# Designing a minibinder for an Smr domain-containing protein

Target, an Smr domain-containing protein from a Gemmatimonadota bacterium (possibly a single domain of it): MSTRQRWSGGIADPATEVDLRGQRADEAEMALCRALDGAAVADLRELRVIHGLGTGALRKRVSEVLARDARVEDFRAGRPGEGGHGVTVVRIR

Starting minibinder: MLEERLAALFGPEEARSLMEYYRPHFAMQERKMREAIAAGESPEVARARMERRVQRFIDSLLA

Predicted complex (target, then binder):
């Protein structure tokens, strides 16, 4: 039995955000594409991508991947409560 | 012209970095505008939407 509140969009985990920190850019690209696949299958409208600031390599690669993926309607930097510039918030079409 | 706009907000060195990271976003928005016009949307409407999305993105960088 489970009394935890049922939440259809709230399998809080793989469908709503992906953490790429510590990965090399090529590995991060693969993880991001898998997260986009998962989000699309789950009919999610939003994905949060955690990449950090660092040298900017992940942030740049994330932007490149998102800009070319047909499932992406738009994206933006995170707000302070969302993790700031170390996070990109993706709107899925 | 976009880099000049970012330079006014963030300074020229940071604007160059932001362009390096986010040029793909701006190119994507321009492409989506052109695709919408080709599919029959009013050019004025498509441009206004692109401009709102670009401004919203810039605002997210300012926050």
């Amino acid at each position: 039995m489970s009394t935890r509140q049922r939440w259809s969009g709230g399998i809080a985990d793989p469908a709503t955000e992906v953490d790429l920190r510590g990965q090399r850019a090529d590995e991060a690209e693969m993880a991001l594409c898998r997260a986009l696949d998962g989000a699309a299958v789950a009919d999610l409208r939003e994905l949060r991508v955690i990449h950090g600031l660092g040298t900017g390599a992940l942030r740049k690669r994330v932007s490149e991947v998102l800009a070319r993926d047909a499932r992406v309607e738009d994206f933006r930097a995170g707000r302070p409560g969302e993790g700031g510039h170390g996070v990109t918030v993706v709107r899925i079409r | 012209m976009l880099e000049e706009r970012l330079a006014a907000l963030f300074g020229p060195e940071e604007a160059r970095s932001l362009m390096e990271y986010y040029r793909p976003h701006f190119a994507m928005q321009e492409r989506k505008m052109r695709e919408a016009i080709a599919a029959g949307e009013s050019p004025e409407v498509a441009r206004a939407r692109m401009e709102r999305r670009v401004q919203r993105f810039i605002d997210s960088l300012l926050a």

Every structure and outcome here reflects a computational prediction of the interface, not a laboratory measurement.

## Helices 2 and 3 against the target

Problem 1. What does the binder swap Y21->F do to affinity for the target?

Solution. It reduces predicted affinity, so the starting design remains the parent, the best so far. Y21 rests against target G56 and R59, and its backbone hydrogen-bonds to S63. Phenylalanine, which lacks only the hydroxyl, keeps all this and adds target K60, so the contacts do not explain the loss.

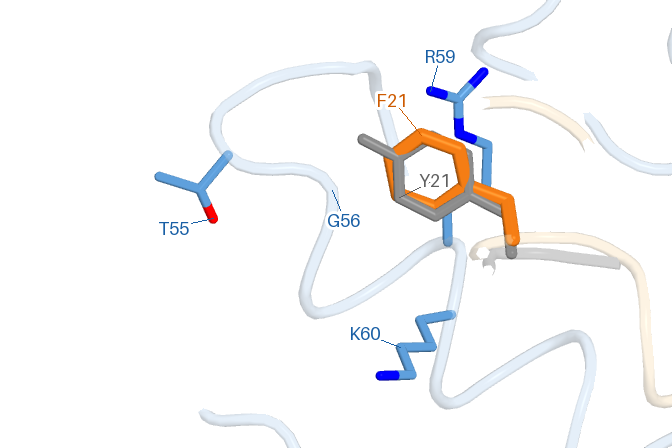
Y21->F, with the old side chain in gray, the new one in orange, and target T55, G56, R59 and K60 in blue. Each close-up shows one of several predicted models, with close polar atoms joined by dashes; some don't hold up in repeat predictions, and the text doesn't count them.

Problem 2. Does binding get worse or better with R56->Q?

Solution. Better, according to the prediction. Binder R56 on helix 3 sits near target R91, another positive charge, whereas neutral glutamine makes no lasting target contact. Relief of repulsion probably explains the gain. This candidate becomes the parent.

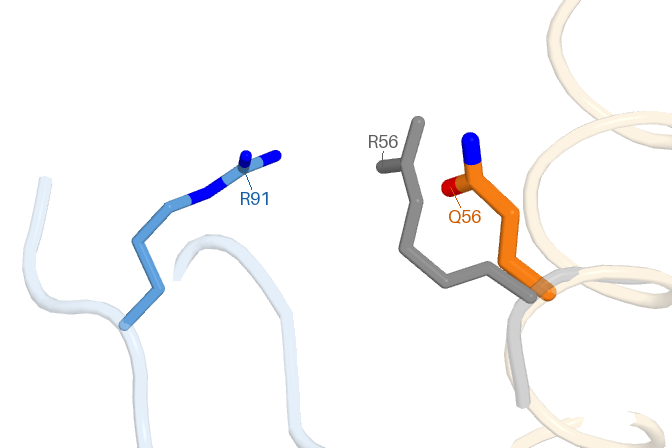
R56->Q beside target R91.

Problem 3. Briefly: M28->A and binding?

Solution. It greatly impairs predicted binding and is dropped. M28 on helix 2 lies against target A67 and F75; with alanine, the binder cannot be placed reliably on the target. A lone methyl group is probably too short to cover this hydrophobic patch.

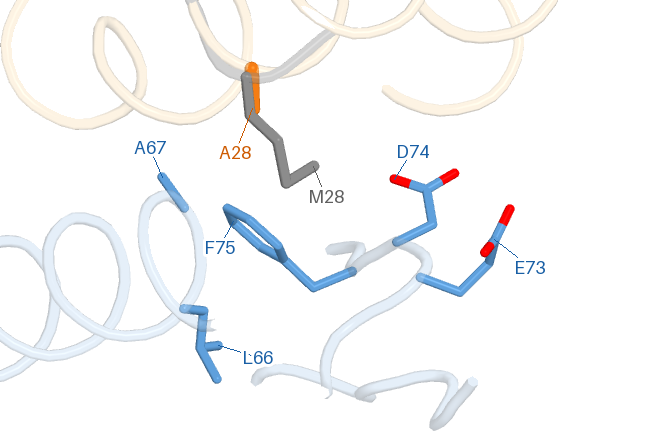
M28->A with target L66, A67, E73, D74 and F75.

Problem 4. Suppose F57->W is introduced. What happens to binding?

Solution. Predicted binding decreases sharply, so F57 stays. This helix 3 ring touches target F75 and R76, while tryptophan retains only R76. Target K60 trades binder E20 for Y21, and binder R53 gains contact with target D74. The larger ring may fit poorly beside F75.

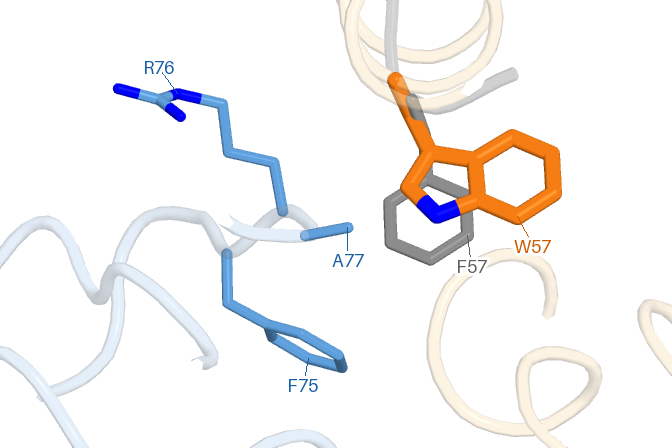
F57->W with target F75, R76 and A77.

Problem 5. Should I expect H25->R to leave binding intact, or change it?

Solution. Expect a change for the worse; the parent keeps H25. This helix 2 histidine hydrogen-bonds to target D74 and the F75 backbone, and leans on F75. Arginine still touches F75 and forms a salt bridge with D74, but loses the backbone bond.

The binder also shifts: its F10 and E14 reach target H85, and E14 pairs with R59, while its E20, Y21 and Y22 leave target K60, G56 and R59, respectively. Compact histidine seems to fit here better than a long, charged side chain.

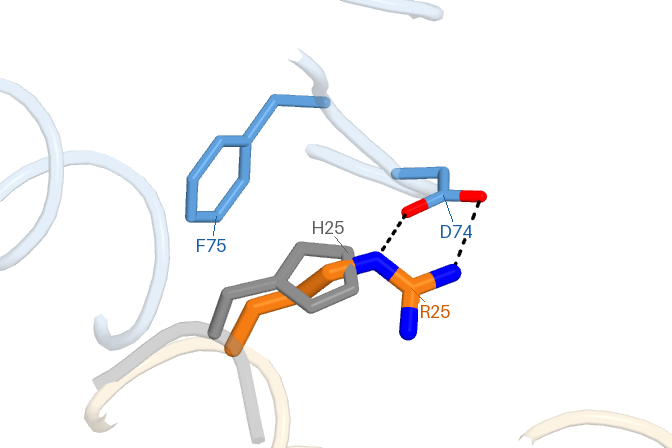
H25->R with target D74 and F75.

## The N-terminus, outside the contact surface

Problem 6. If the M1->S candidate were made, would it lose or gain grip on the target?

Solution. Its predicted grip tightens, and it becomes the parent, carrying R56->Q along. Neither methionine nor the small, polar serine makes steady contact with the target from this terminal loop, so the contacts offer no explanation.

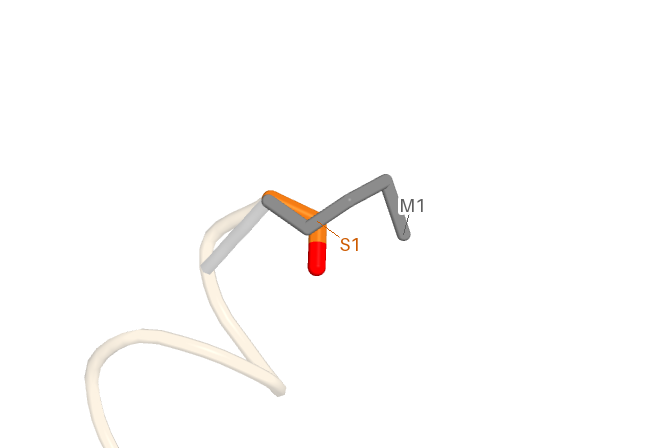
M1->S, with no target residue near enough to draw.

## The charged patches at target E73 and R59

Problem 7. What does R53->Y do to affinity?

Solution. It greatly reduces predicted affinity and is discarded. R53 on helix 3 lies against target E73 and forms a salt bridge with it, despite the nearby positive charge of target R91. With tyrosine, no dependable binding arrangement emerges. A large, rigid ring may be a poor match for this charged spot.

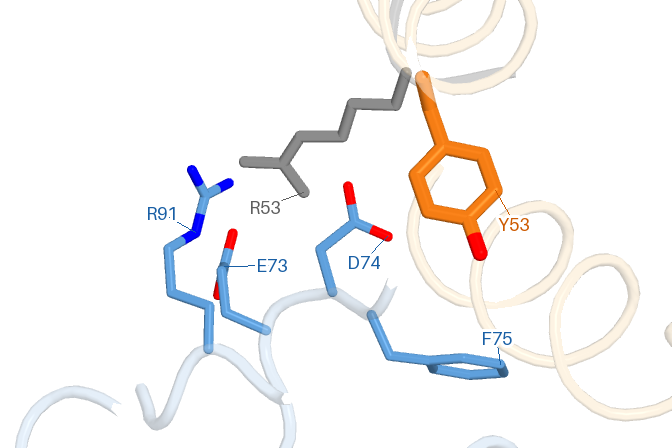
The R53->Y candidate laid onto the parent's pose, with target E73, D74, F75 and R91.

Problem 8. Can you tell me whether binding gets worse or better with Y22->E?

Solution. Much worse, the prediction says, so Y22 stays. Its ring on helix 2 rests against target R59, and glutamate substitutes a salt bridge. Binder K32 and S60 gain contacts with target E73 and H85, respectively. However, binder E20 loses its packing and salt bridge with target K60, and binder Y21 leaves target G56. A charge pair apparently cannot replace the ring's broad surface here.

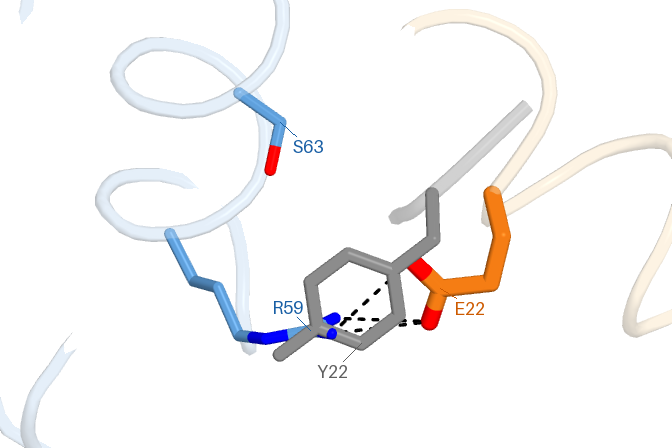
Y22->E with target R59 and S63.

Problem 9. In short, how does R53->V affect binding?

Solution. It severely impairs modelled binding, and the parent stands. Arginine reaches target E73, whereas the valine candidate has no trustworthy placement. Valine is short, nonpolar and branched near the backbone, so it may suit neither this polar surface nor the binder's helix.

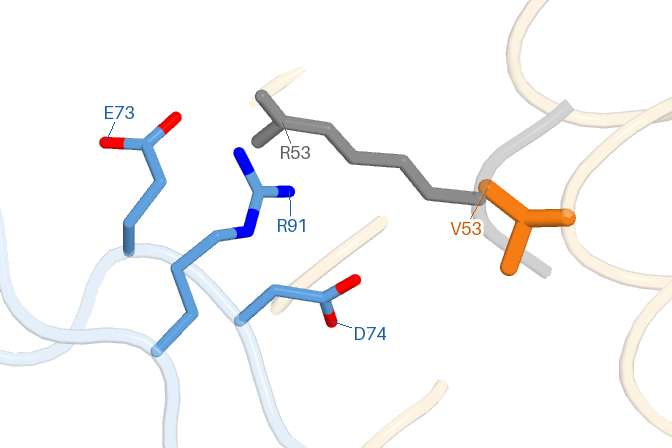
R53->V with target E73, D74 and R91.

Problem 10. What happens to binding when Y21->Q is introduced?

Solution. Computed binding decreases, and Y21 is retained. Glutamine preserves the backbone bond to target S63 but exchanges packing against G56 and R59 for a hydrogen bond to R59. Binder E20 also loses its packing against target K60, as does binder L61 against target H85. The new bond may be too little compensation for the lost ring.

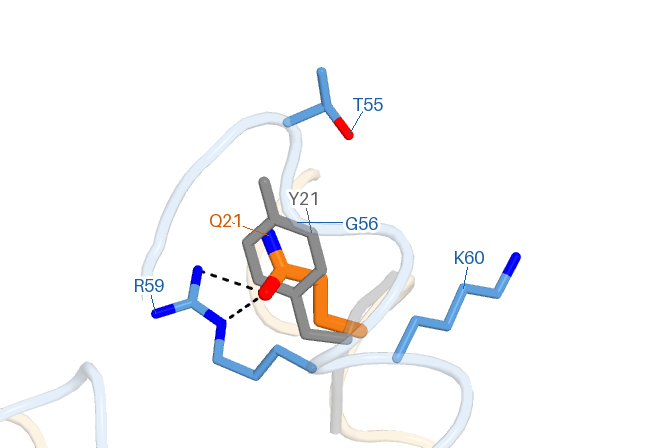
Y21->Q with target T55, G56, R59 and K60.

## The middle of helix 2

Problem 11. Should I expect F26->K to change binding, or leave it intact?

Solution. Expect a change for the better. The swap joins M1->S and R56->Q in the parent. Neither residue at position 26 steadily touches the target, yet contacts move elsewhere. Binder F10 now meets target H85, while binder E14 forms a salt bridge and S17 a hydrogen bond with target R59. Binder Y21, Y22 and S60 give up packing against target G56, R59 and R76, respectively. The benefit is presumably indirect, perhaps through how the helices settle together.

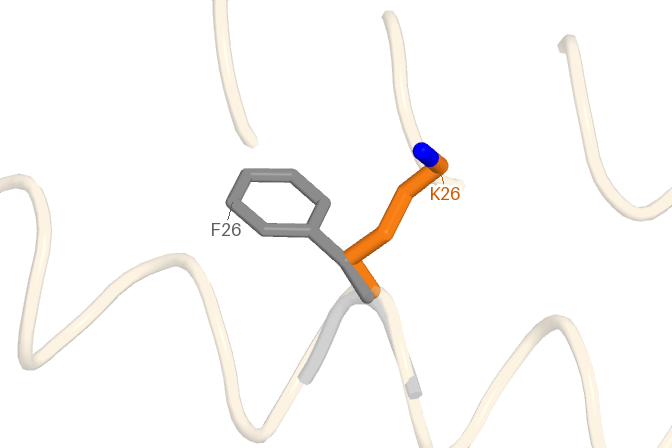
F26->K, with no target residue within drawing range.

Problem 12. Would the Q29->T candidate lose or gain grip on the target?

Solution. Its predicted grip stays about the same, and the parent is kept. Binder Q29 hydrogen-bonds to target D74, while the shorter threonine has no stable target contact. Binder R53 gains a hydrogen bond to the backbone of target E73, which may offset the loss.

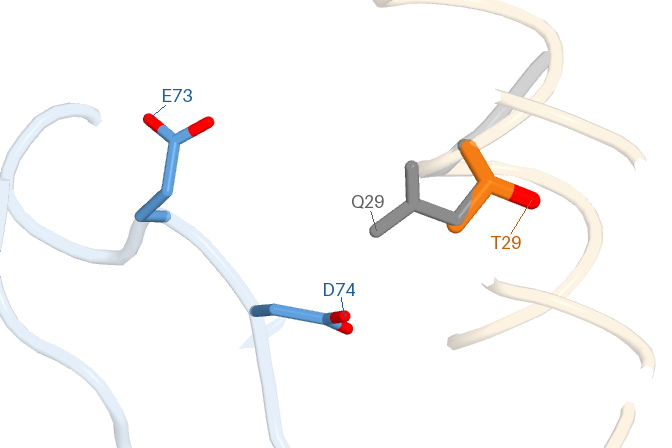
Q29->T with target E73 and D74.

Problem 13. What does P24->I do to affinity for the target?

Solution. It leaves predicted affinity about where it was and is not adopted. Both side chains sit against target S63 and E64, suggesting that either nonpolar shape serves. Meanwhile, binder Y21 trades target A77 for F75, and binder Q29 gains a hydrogen bond to the backbone of target E73.

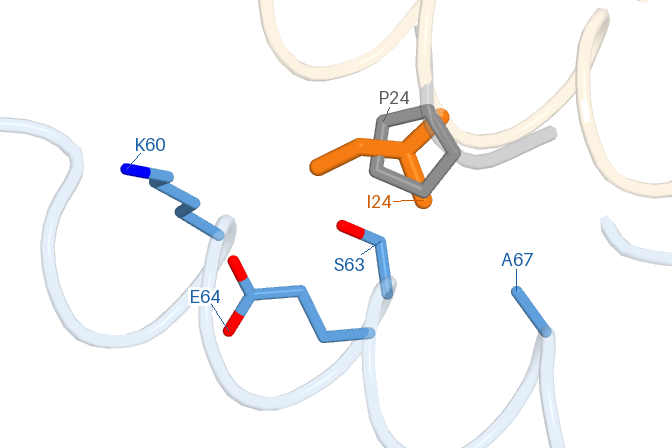
P24->I with target K60, S63, E64 and A67.

## Along the target's strands

Problem 14. Is binding worse or better with S60->T?

Solution. Most likely neither, by the prediction, so S60 stays. This helix 3 serine touches target A77 and hydrogen-bonds to its backbone. Threonine, which also has a hydroxyl, does the same and adds packing against target R76 and a backbone bond to H85. The extra contacts bring no clear advantage.

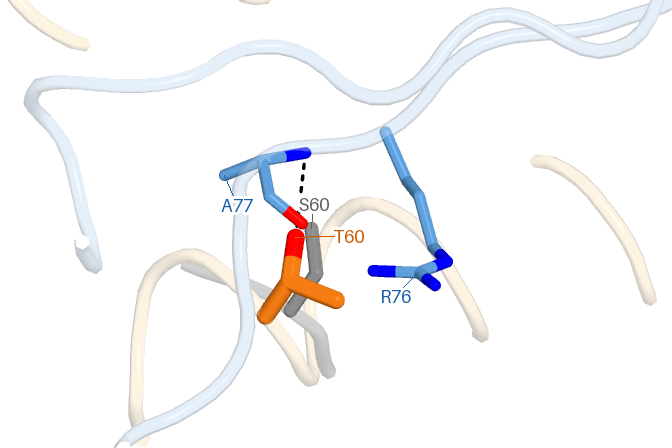
S60->T with target R76 and A77.

Problem 15. Briefly: L61->A and binding?

Solution. It impairs predicted binding and is dropped. Near the end of helix 3, either residue bonds to target H85 through its own backbone. With alanine, however, binder F10 loses target H85, and binder L18 loses both R59 and H85. Leucine's bulk probably supports these other binder side chains.

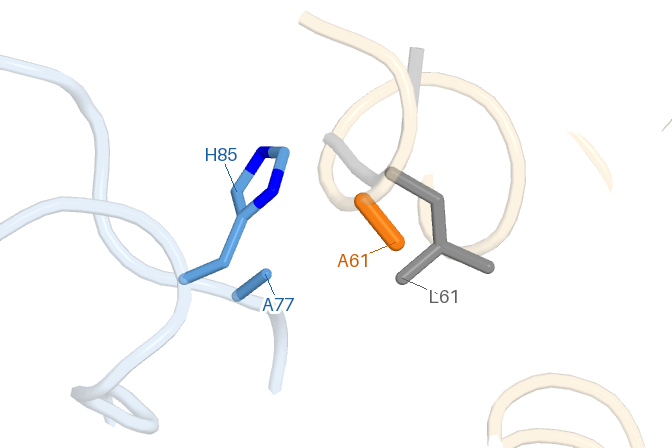
L61->A with target A77 and H85.

Problem 16. Suppose R53->H goes in. What happens to binding?

Solution. Predicted binding roughly stays put, and the parent keeps R53. Arginine here touches target E73 and D74, forms a salt bridge with E73 and sits near R91. Histidine only grazes D74 and R91, so the salt bridge appears dispensable in this parent. A compact polar ring may fit better than tyrosine or valine, although those swaps were made before F26->K.

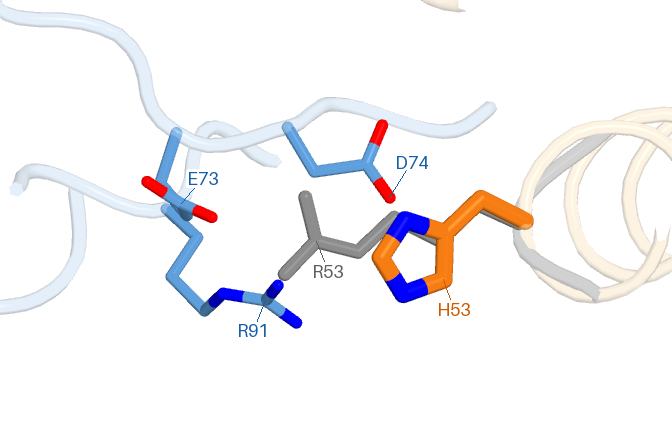
R53->H with target E73, D74 and R91.

Problem 17. On the current parent, should I expect Y21->F to leave binding intact, or change it?

Solution. Expect it to remain essentially intact; the parent is unchanged. Binder Y21 now lies against target R59, S63 and A77 and hydrogen-bonds to T88. Phenylalanine loses that bond but touches all those residues, plus F75. Added packing may balance the missing hydroxyl. The same swap lowers predicted binding in the starting design, where the ring has different neighbors.

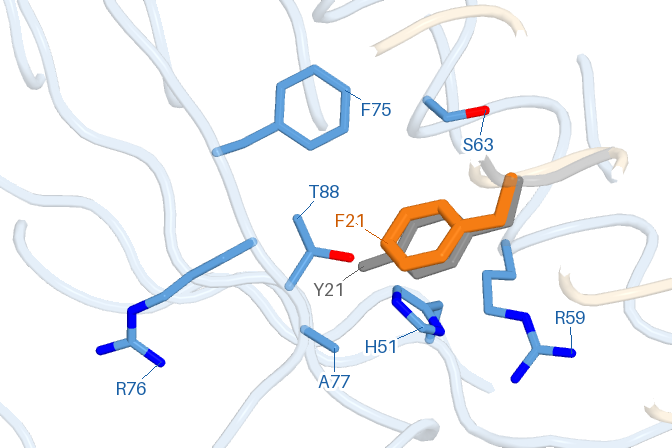
Y21->F with target H51, R59, S63, F75, R76, A77 and T88.

## The whole interface

The best design carries M1->S/F26->K/R56->Q. It is predicted to bind far better than the start, with a confidently modelled interface.

Its sequence: SLEERLAALFGPEEARSLMEYYRPHKAMQERKMREAIAAGESPEVARARMERRVQQFIDSLLA

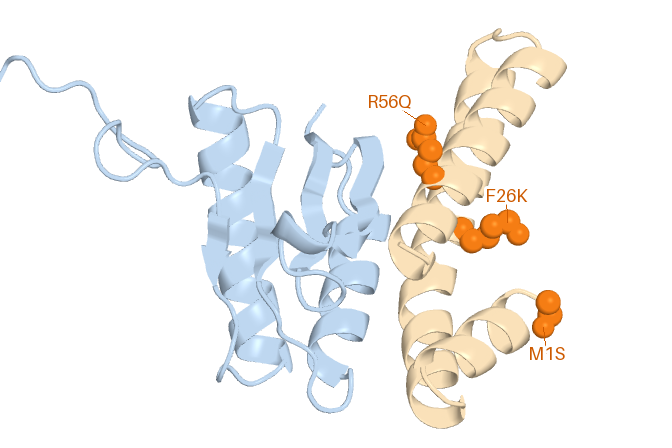
The final complex, with the target in pale blue, the binder in pale orange and the side chains changed by M1->S/F26->K/R56->Q as orange spheres.

The predictions favor a close fit around target F75: a long hydrophobic side chain at binder position 28, histidine at 25 to reach the target backbone, and phenylalanine at 57. Near target R59 and H85, they favor tyrosine at binder position 21 (or phenylalanine in the best design), tyrosine over glutamate at 22, and leucine's bulk at 61. Binder F10, E14, S17 and L18 also contact this region but are untested.

Position 53 accepts arginine or, in the best design, histidine. Isoleucine at 24 and threonine at 29 or 60 are each tolerated. The predicted gains all come from side chains that end up without steady target contact: serine at 1, lysine at 26 and neutral glutamine at 56.

The predictions argue against alanine at binder position 28 or 61, arginine at 25, tryptophan at 57, glutamine at 21, tyrosine or valine at 53, and a positive charge at 56 beside target R91. They also discourage trading a well-placed ring for a new salt bridge.